# Antibody Fv variants against ribosomal protein L25

A tyrosine on a strand of the target lay beneath the heavy-chain loops of the starting antibody Fv, in a site that also held aliphatic side chains, an aspartate and a glycine-containing loop. The target was ribosomal protein L25 (general stress protein Ctc) from Armatimonas. Every structure and binding outcome described here was computed, and none was measured.

Target sequence: MENQPIPATLRAKHTHGALTRMRQSGQTAVSLSGKGMVPISLYIATADLESALLGKFGEEVQMTIGYDGTDYLTKLAQVDRHPISREIMTVSLQKLD

Starting design: VH: EVQLVQSGAEVKKPGSSVKVSCKASGGIFNNYMISWVRQAPGQGLEWMGVIVLLDGTTNYAQKFQGRVTITADESTSTAYMELSSLRSEDTAVYYCARASIVNYKLAYWGQGTLVTVSS VL: NFMLTQPHSVSESPGKTVTISCTRSSGSIDDLYVQWYQQRPGSAPTTVIYEDKKRPSGVPDRFSGSIDSSSNSASLTISGLKTEDEADYYCQSLESGEYIYVFGGGTKLTVL

Folding the sequences together gives this model.
Amino acid sequence: MENQPIPATLRAKHTHGALTRMRQSGQTAVSLSGKGMVPISLYIATADLESALLGKFGEEVQMTIGYDGTDYLTKLAQVDRHPISREIMTVSLQKLD
Amino acid sequence: EVQLVQSGAEVKKPGSSVKVSCKASGGIFNNYMISWVRQAPGQGLEWMGVIVLLDGTTNYAQKFQGRVTITADESTSTAYMELSSLRSEDTAVYYCARASIVNYKLAYWGQGTLVTVSS
Amino acid sequence: NFMLTQPHSVSESPGKTVTISCTRSSGSIDDLYVQWYQQRPGSAPTTVIYEDKKRPSGVPDRFSGSIDSSSNSASLTISGLKTEDEADYYCQSLESGEYIYVFGGGTKLTVL
């Protein structure tokens, strides 16, 4: 179950409207960064992100994401939530190797 | 299976243009970039430019700015490189390569297209 | 706006070890990933090292990559040289913040 990489897709540079539409359709904006790379913009299913965060209070969260036929081990760097609804707005991931 | 198949060899006169095609199969077309690299006989690899397939953004090497145009057609999964105002020193093998947006490696290369510029 | 400088040629005997350098002229070699490509005569290049030191599937572990920040360089090391390693080798990186590829001039490896 947890051995499957979380699918990610590339996202174009957006207006706020596009990000809201994707979030409403169950896709959360994610940035991926790491040493040696230019940060890239992705979408990941909101359900997969919520599942990965479930029960992780103060713990380092790692997830494997699948993109373009390659798996990337990442750690959660930041989660931005709406201050009232607590909906995940954006997530920052750091590539671990 | 990832494949990049390029158009066939061309013989061109100085001052003309050439347009080389690169048909991609395997994977999701919009997930990567297509980079164009040429190699003159006996010489090293020379990067020409890249296209980000998702949104059509291009970057070109300064040497080719103004002479090269890189485009893509998602409906046919094909990228194109057009080089204008050809000179004899443009004689080279032209490669397309699939580029990772994460680590920039050129993991899959087309077979190459020989373009000969002679009078 | 930087260059990657490689030796024009290197040679070494079978079974020995060779190191091919790739020196960045300005900015830091640590800024963006370095890749290494092997090209045999008549063929398209293939990747032997990506992300500074990773090997693609099928590339023998006698190929290794490293970064030396103090000399602002990357290196490809090939141990246990075989005659089939005779090829041209290119390093590659990007300009910071852009998808502008920079290739080294290439190194011809001769295995004598």

The prefixes H: and L: mark the binder's heavy and light chains, and unprefixed residues belong to the target. Numbering runs sequentially along each chain. Each step made one mutation in the template, the best design up to that point, and was judged against it.

Step 1. H:I101E put a carboxylate in CDR-H3, where H:Ile101 had rested against Leu10, Ile40 and Tyr67. The variant was predicted to bind worse and was dropped. No reliable binding pose emerged, probably because this largely nonpolar patch could not compensate for burying a charge.

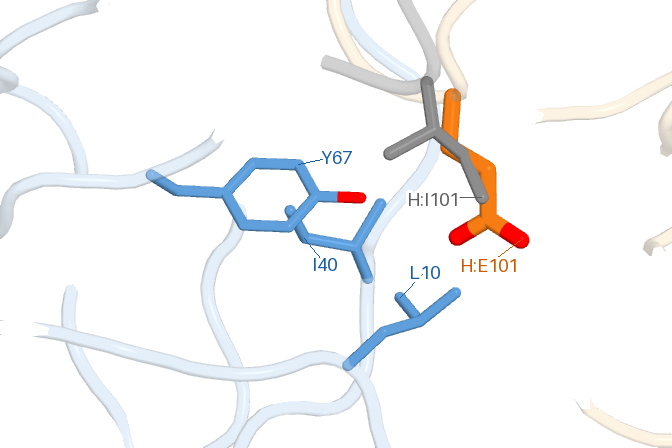
H:I101E is shown with Leu10, Ile40 and Tyr67, with the old side chain gray, the new one orange and target residues blue. These views use one predicted model apiece and draw its polar contacts as dashes; the text counts only contacts that most of the models share.

Step 2. H:R98V replaced the arginine at the base of CDR-H3, which formed a salt bridge with Asp68. The result was a predicted loss, and the arginine stayed. The Fv could not be placed with confidence. Valine may have cost it the charge pairing, support for the loop, or both.

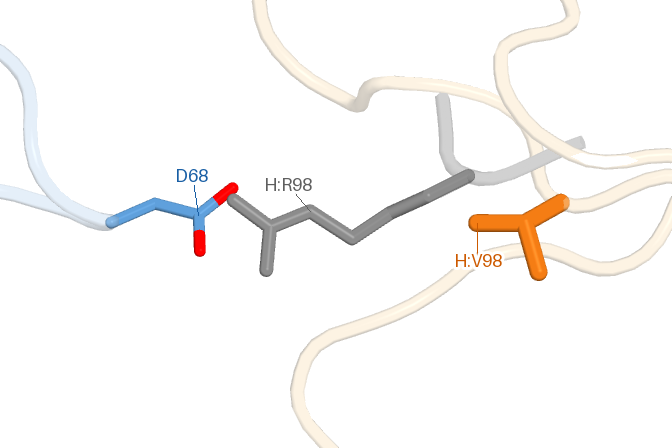
H:R98V is shown beside target Asp68.

Step 3. H:N103E lengthened and charged a CDR-H3 residue that had no consistent target contact. The modelled interface improved greatly, and this variant became the template. H:Glu103 lay against Tyr72 and hydrogen-bonded to it, suggesting that the longer side chain reached a partner that asparagine could not. Elsewhere, H:Asn31 gained a hydrogen bond to Tyr67, H:Tyr32 gained one to Asp68, and H:Val102 met Leu32. The H:Arg98 salt bridge disappeared, as did the contacts of H:Leu54 with Arg11 and H:Val102 with Met37.

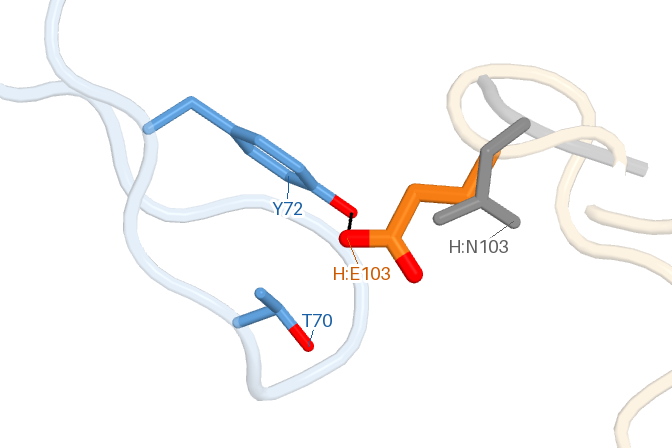
H:N103E is shown with target Thr70 and Tyr72.

Step 4. L:G97N added a side chain to a CDR-L3 glycine whose backbone hydrogen-bonded to that of Gly36. This gave a poorer predicted binder, which was set aside. The asparagine only grazed Gly36, Met37 and Val38, and the backbone bond was gone. The close approach of the two loops probably depended on glycine's small size or flexibility.

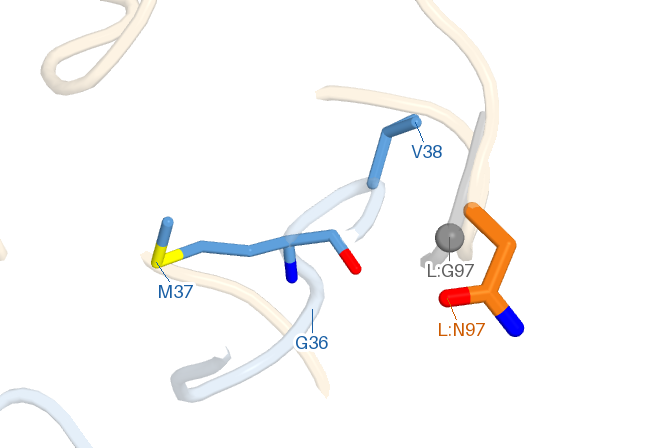
L:G97N is shown with target Gly36, Met37 and Val38.

Step 5. L:Y99M exchanged the CDR-L3 tyrosine lying against Val38 for methionine. A large predicted loss followed, so the template stood. The variant had no dependable pose, perhaps because a flexible chain could not replace the broad, rigid face of a ring.

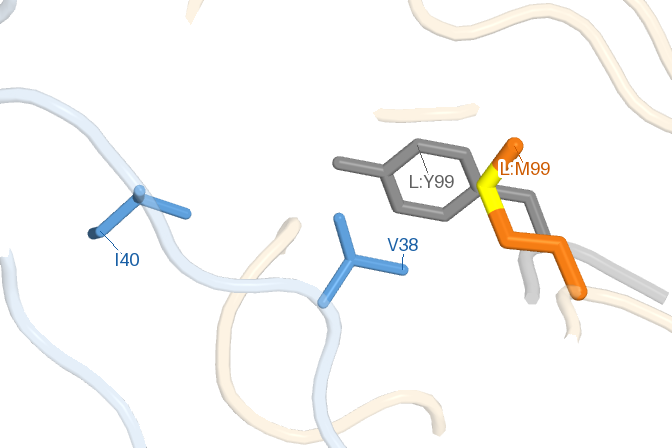
L:Y99M is shown with target Val38 and Ile40.

Step 6. L:G97V placed valine at the glycine that bonded to the Gly36 backbone. It was predicted to bind far worse and was not kept. No convincing complex formed in the model. Branching close to the backbone plausibly made valine even harder to accommodate than asparagine.

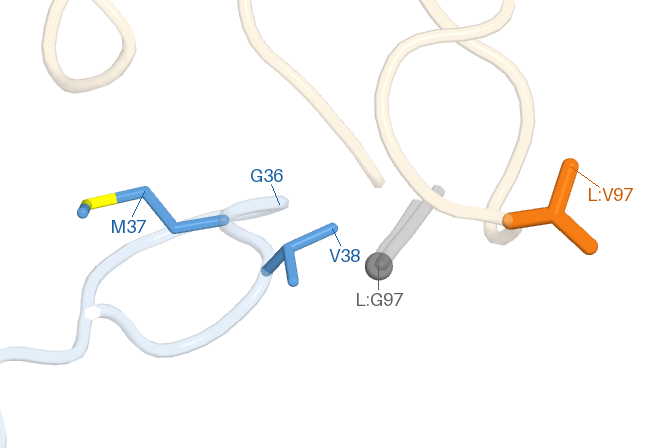
L:G97V is laid onto the earlier design's pose, with target Gly36, Met37 and Val38.

Step 7. H:Y104D substituted aspartate for the CDR-H3 tyrosine that contacted Met37 and hydrogen-bonded to the Val38 backbone. The modelled interface deteriorated sharply, and tyrosine was retained. The binding geometry became uncertain, presumably because the short, charged aspartate offered neither the ring's packing surface nor its reach.

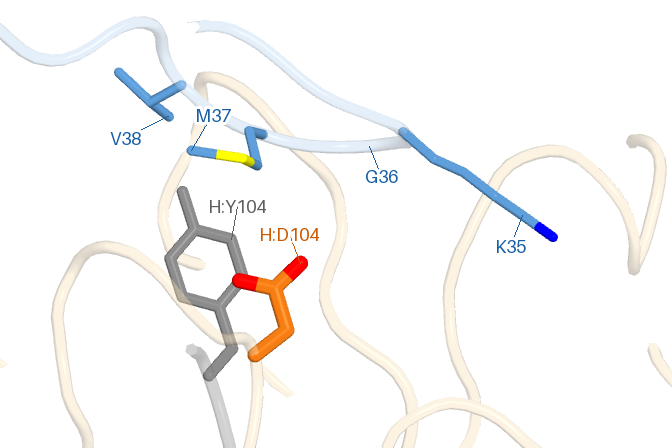
H:Y104D is laid onto the earlier design's pose, with target Lys35, Gly36, Met37 and Val38.

Step 8. H:D55N neutralized a CDR-H2 aspartate that made no persistent contact with the target. The mutation was expected to hurt binding severely and was discarded. No trustworthy pose was obtained, and the direct contacts did not explain why.

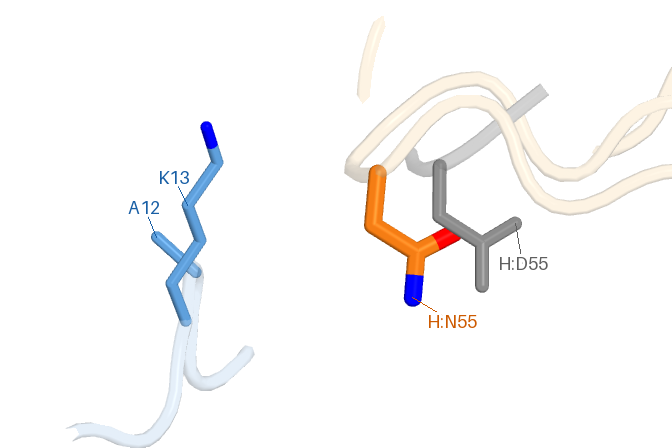
H:D55N is shown with target Ala12 and Lys13.

Step 9. L:G97K introduced a long, positive side chain at the glycine paired with Gly36. The outcome was a predicted loss, leaving glycine in place. Lysine merely brushed Val38 and lacked the backbone bond, while H:Ile101 lost Tyr67 and H:Val102 lost Leu32. As with asparagine and valine, adding a side chain seemed to disturb the fit between the loops.

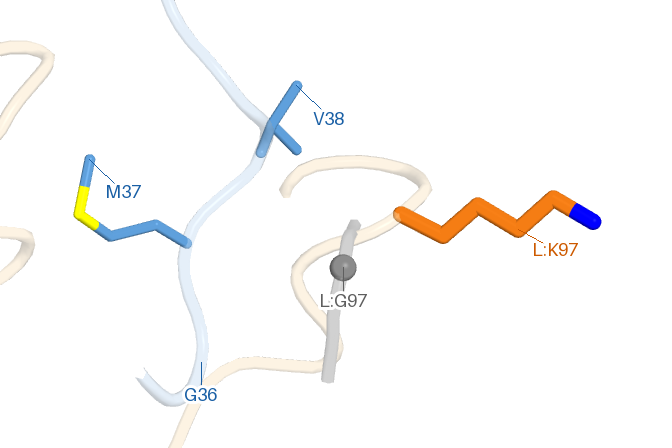
L:G97K is shown with target Gly36, Met37 and Val38.

Step 10. L:Y33F removed the hydroxyl from a CDR-L1 tyrosine that leaned on Lys35 and hydrogen-bonded to Asp97. The variant was a much poorer predicted binder and went no further. Its position on the target was unresolved. Since the ring remained, the result pointed to a need for a polar group among these charged neighbours.

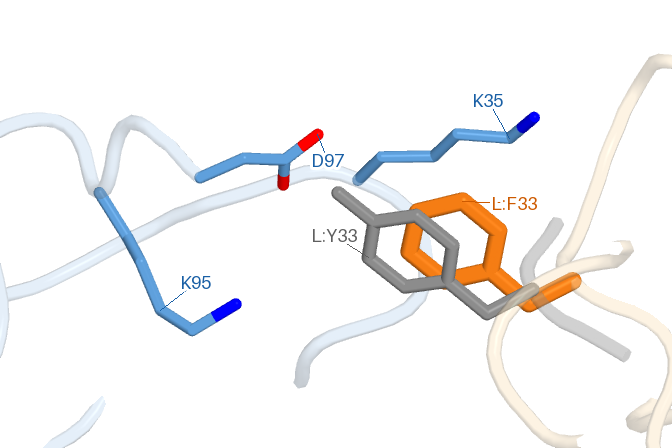
L:Y33F is shown with target Lys35, Lys95 and Asp97.

Step 11. H:L54Y enlarged the CDR-H2 leucine that touched Leu10 and Ala12. Predicted binding was essentially unchanged, and the template kept leucine. Tyrosine contacted Leu10 alone, suggesting that this position tolerated a ring but drew no benefit from it.

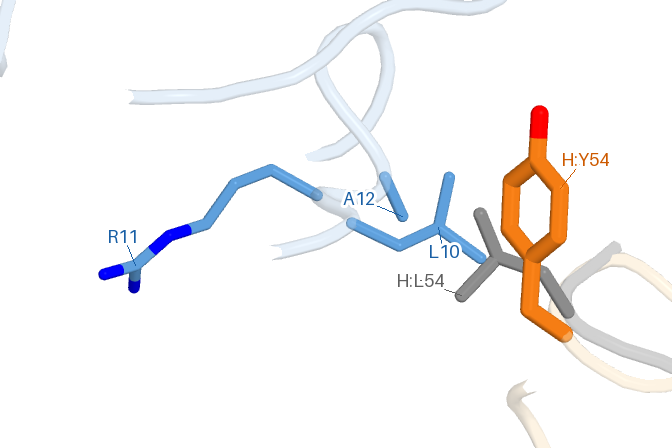
H:L54Y is shown with target Leu10, Arg11 and Ala12.

Step 12. H:V102A shortened the CDR-H3 valine seated among Leu32, Ile40, Tyr67, Tyr72 and Lys95. This brought a large predicted loss, and valine stayed. The model did not settle on a credible pose. Alanine probably left a gap against these strand residues, where valine had filled the space with nonpolar surface.

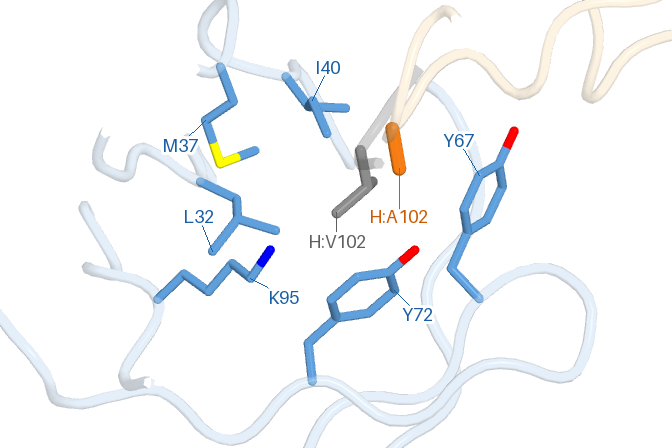
H:V102A is shown with target Leu32, Met37, Ile40, Tyr67, Tyr72 and Lys95.

Step 13. L:Y33Q put an amide in place of the tyrosine that engaged Lys35 and Asp97. The variant was predicted to bind about equally well and did not displace the template. Glutamine hydrogen-bonded to the Lys35 backbone and touched Gly36. H:Leu54 regained Arg11, whereas H:Ile101 lost Ile40, H:Val102 lost Leu32, and L:Asp30 lost its backbone hydrogen bond to Lys35. Set beside phenylalanine, glutamine suggested that hydrogen bonding mattered more here than aromaticity.

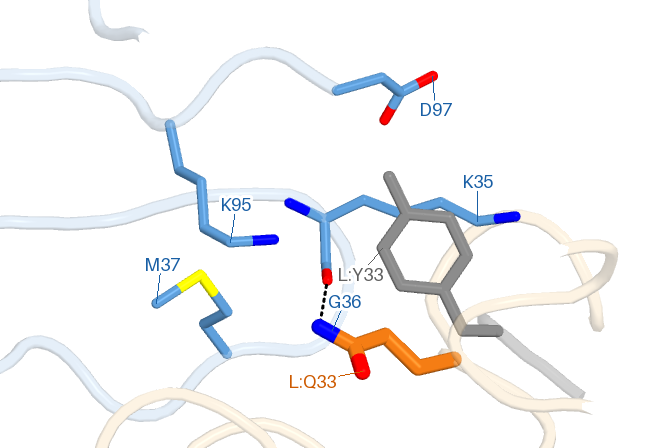
L:Y33Q is shown with target Lys35, Gly36, Met37, Lys95 and Asp97.

Step 14. H:Y32R placed arginine at the CDR-H1 tyrosine that both packed against Asp68 and hydrogen-bonded to it. The modelled interface deteriorated markedly, and the mutation was rejected. No well-defined pose remained. An opposite charge near the aspartate apparently could not substitute for the shape of the ring and the placement of its hydroxyl.

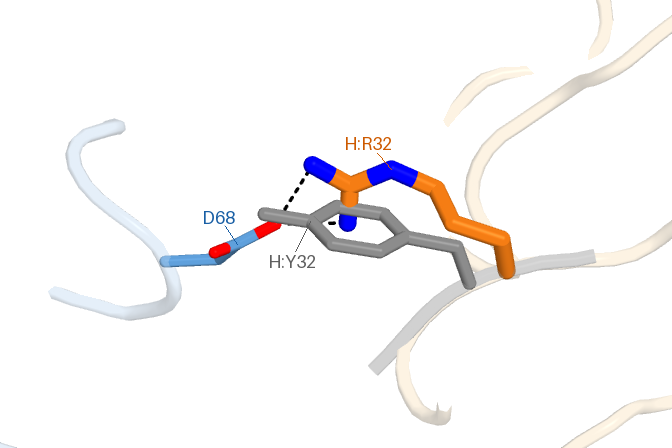
H:Y32R is shown beside target Asp68.

Step 15. L:Y99F took the hydroxyl off the tyrosine that rested on Val38. The mutation was expected to hurt binding and was not carried forward. Phenylalanine still contacted Val38, but H:Ile101 lost Tyr67. The penalty was smaller than for methionine, implying that both ring and hydroxyl contributed, although no target contact accounted for the hydroxyl's role.

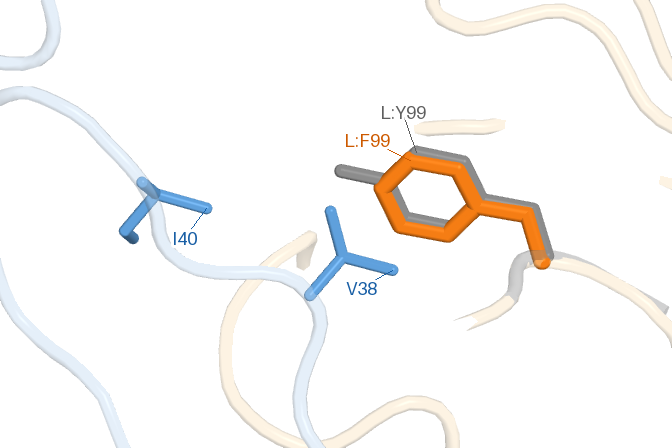
L:Y99F is shown with target Val38 and Ile40.

Step 16. H:I101L moved the branch point of the side chain that met Leu10, Ile40 and Tyr67. This produced a predicted gain, and the variant became the template. Leucine held Leu10 and Ile40 but not Tyr67, and H:Asn31 also lost its packing and hydrogen bond with Tyr67. Unlike glutamate, leucine preserved the nonpolar match. It may also have fitted more comfortably than isoleucine, but the contacts alone did not explain the gain.

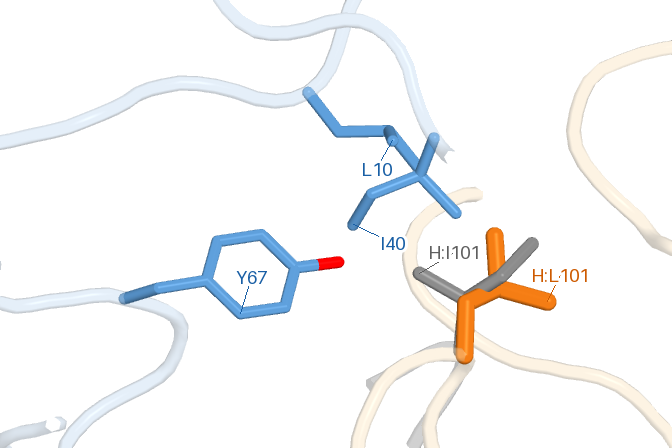
H:I101L is shown with target Leu10, Ile40 and Tyr67.

The best design in the series carried H:N103E and H:I101L. It was a far better predicted binder than the starting design, and its interface was modelled with moderate confidence.

Final design: VH: EVQLVQSGAEVKKPGSSVKVSCKASGGIFNNYMISWVRQAPGQGLEWMGVIVLLDGTTNYAQKFQGRVTITADESTSTAYMELSSLRSEDTAVYYCARASLVEYKLAYWGQGTLVTVSS VL: NFMLTQPHSVSESPGKTVTISCTRSSGSIDDLYVQWYQQRPGSAPTTVIYEDKKRPSGVPDRFSGSIDSSSNSASLTISGLKTEDEADYYCQSLESGEYIYVFGGGTKLTVL

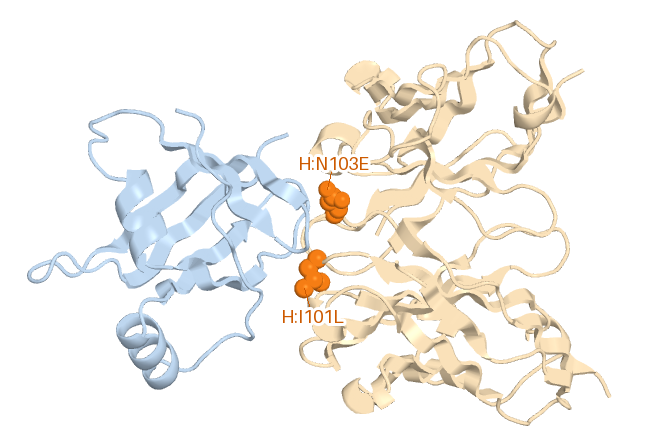
The final complex is shown with the target pale blue, the binder pale orange, and the side chains changed by H:I101L and H:N103E as orange spheres.

Against this target, the predictions favored a CDR-H3 with aliphatic side chains facing Leu10 and the strands: leucine at H:101 for Leu10 and Ile40, and valine at H:102 for Tyr67, Tyr72 and Lys95. Beside them, they favored glutamate at H:103 to reach Tyr72 and tyrosine at H:104 for Met37 and the Val38 backbone. Tyrosine was also preferred at H:32 against Asp68 and at L:99 against Val38, with glycine at L:97 to meet the Gly36 backbone. L:33 accepted tyrosine or glutamine, both able to hydrogen-bond, and H:54 accepted leucine or tyrosine. Salt bridges from L:Glu51 to Lys95 and L:Asp52 to Lys35 appeared in the final model but were not tested by mutation.

The predictions disfavored negative charge at H:101 or H:104, a smaller residue at H:102, arginine at H:32, every side chain tried at L:97, and nonpolar replacements at L:33 or L:99. They also favored keeping H:Asp55 and H:Arg98, although neither made a steady target contact in the final complex.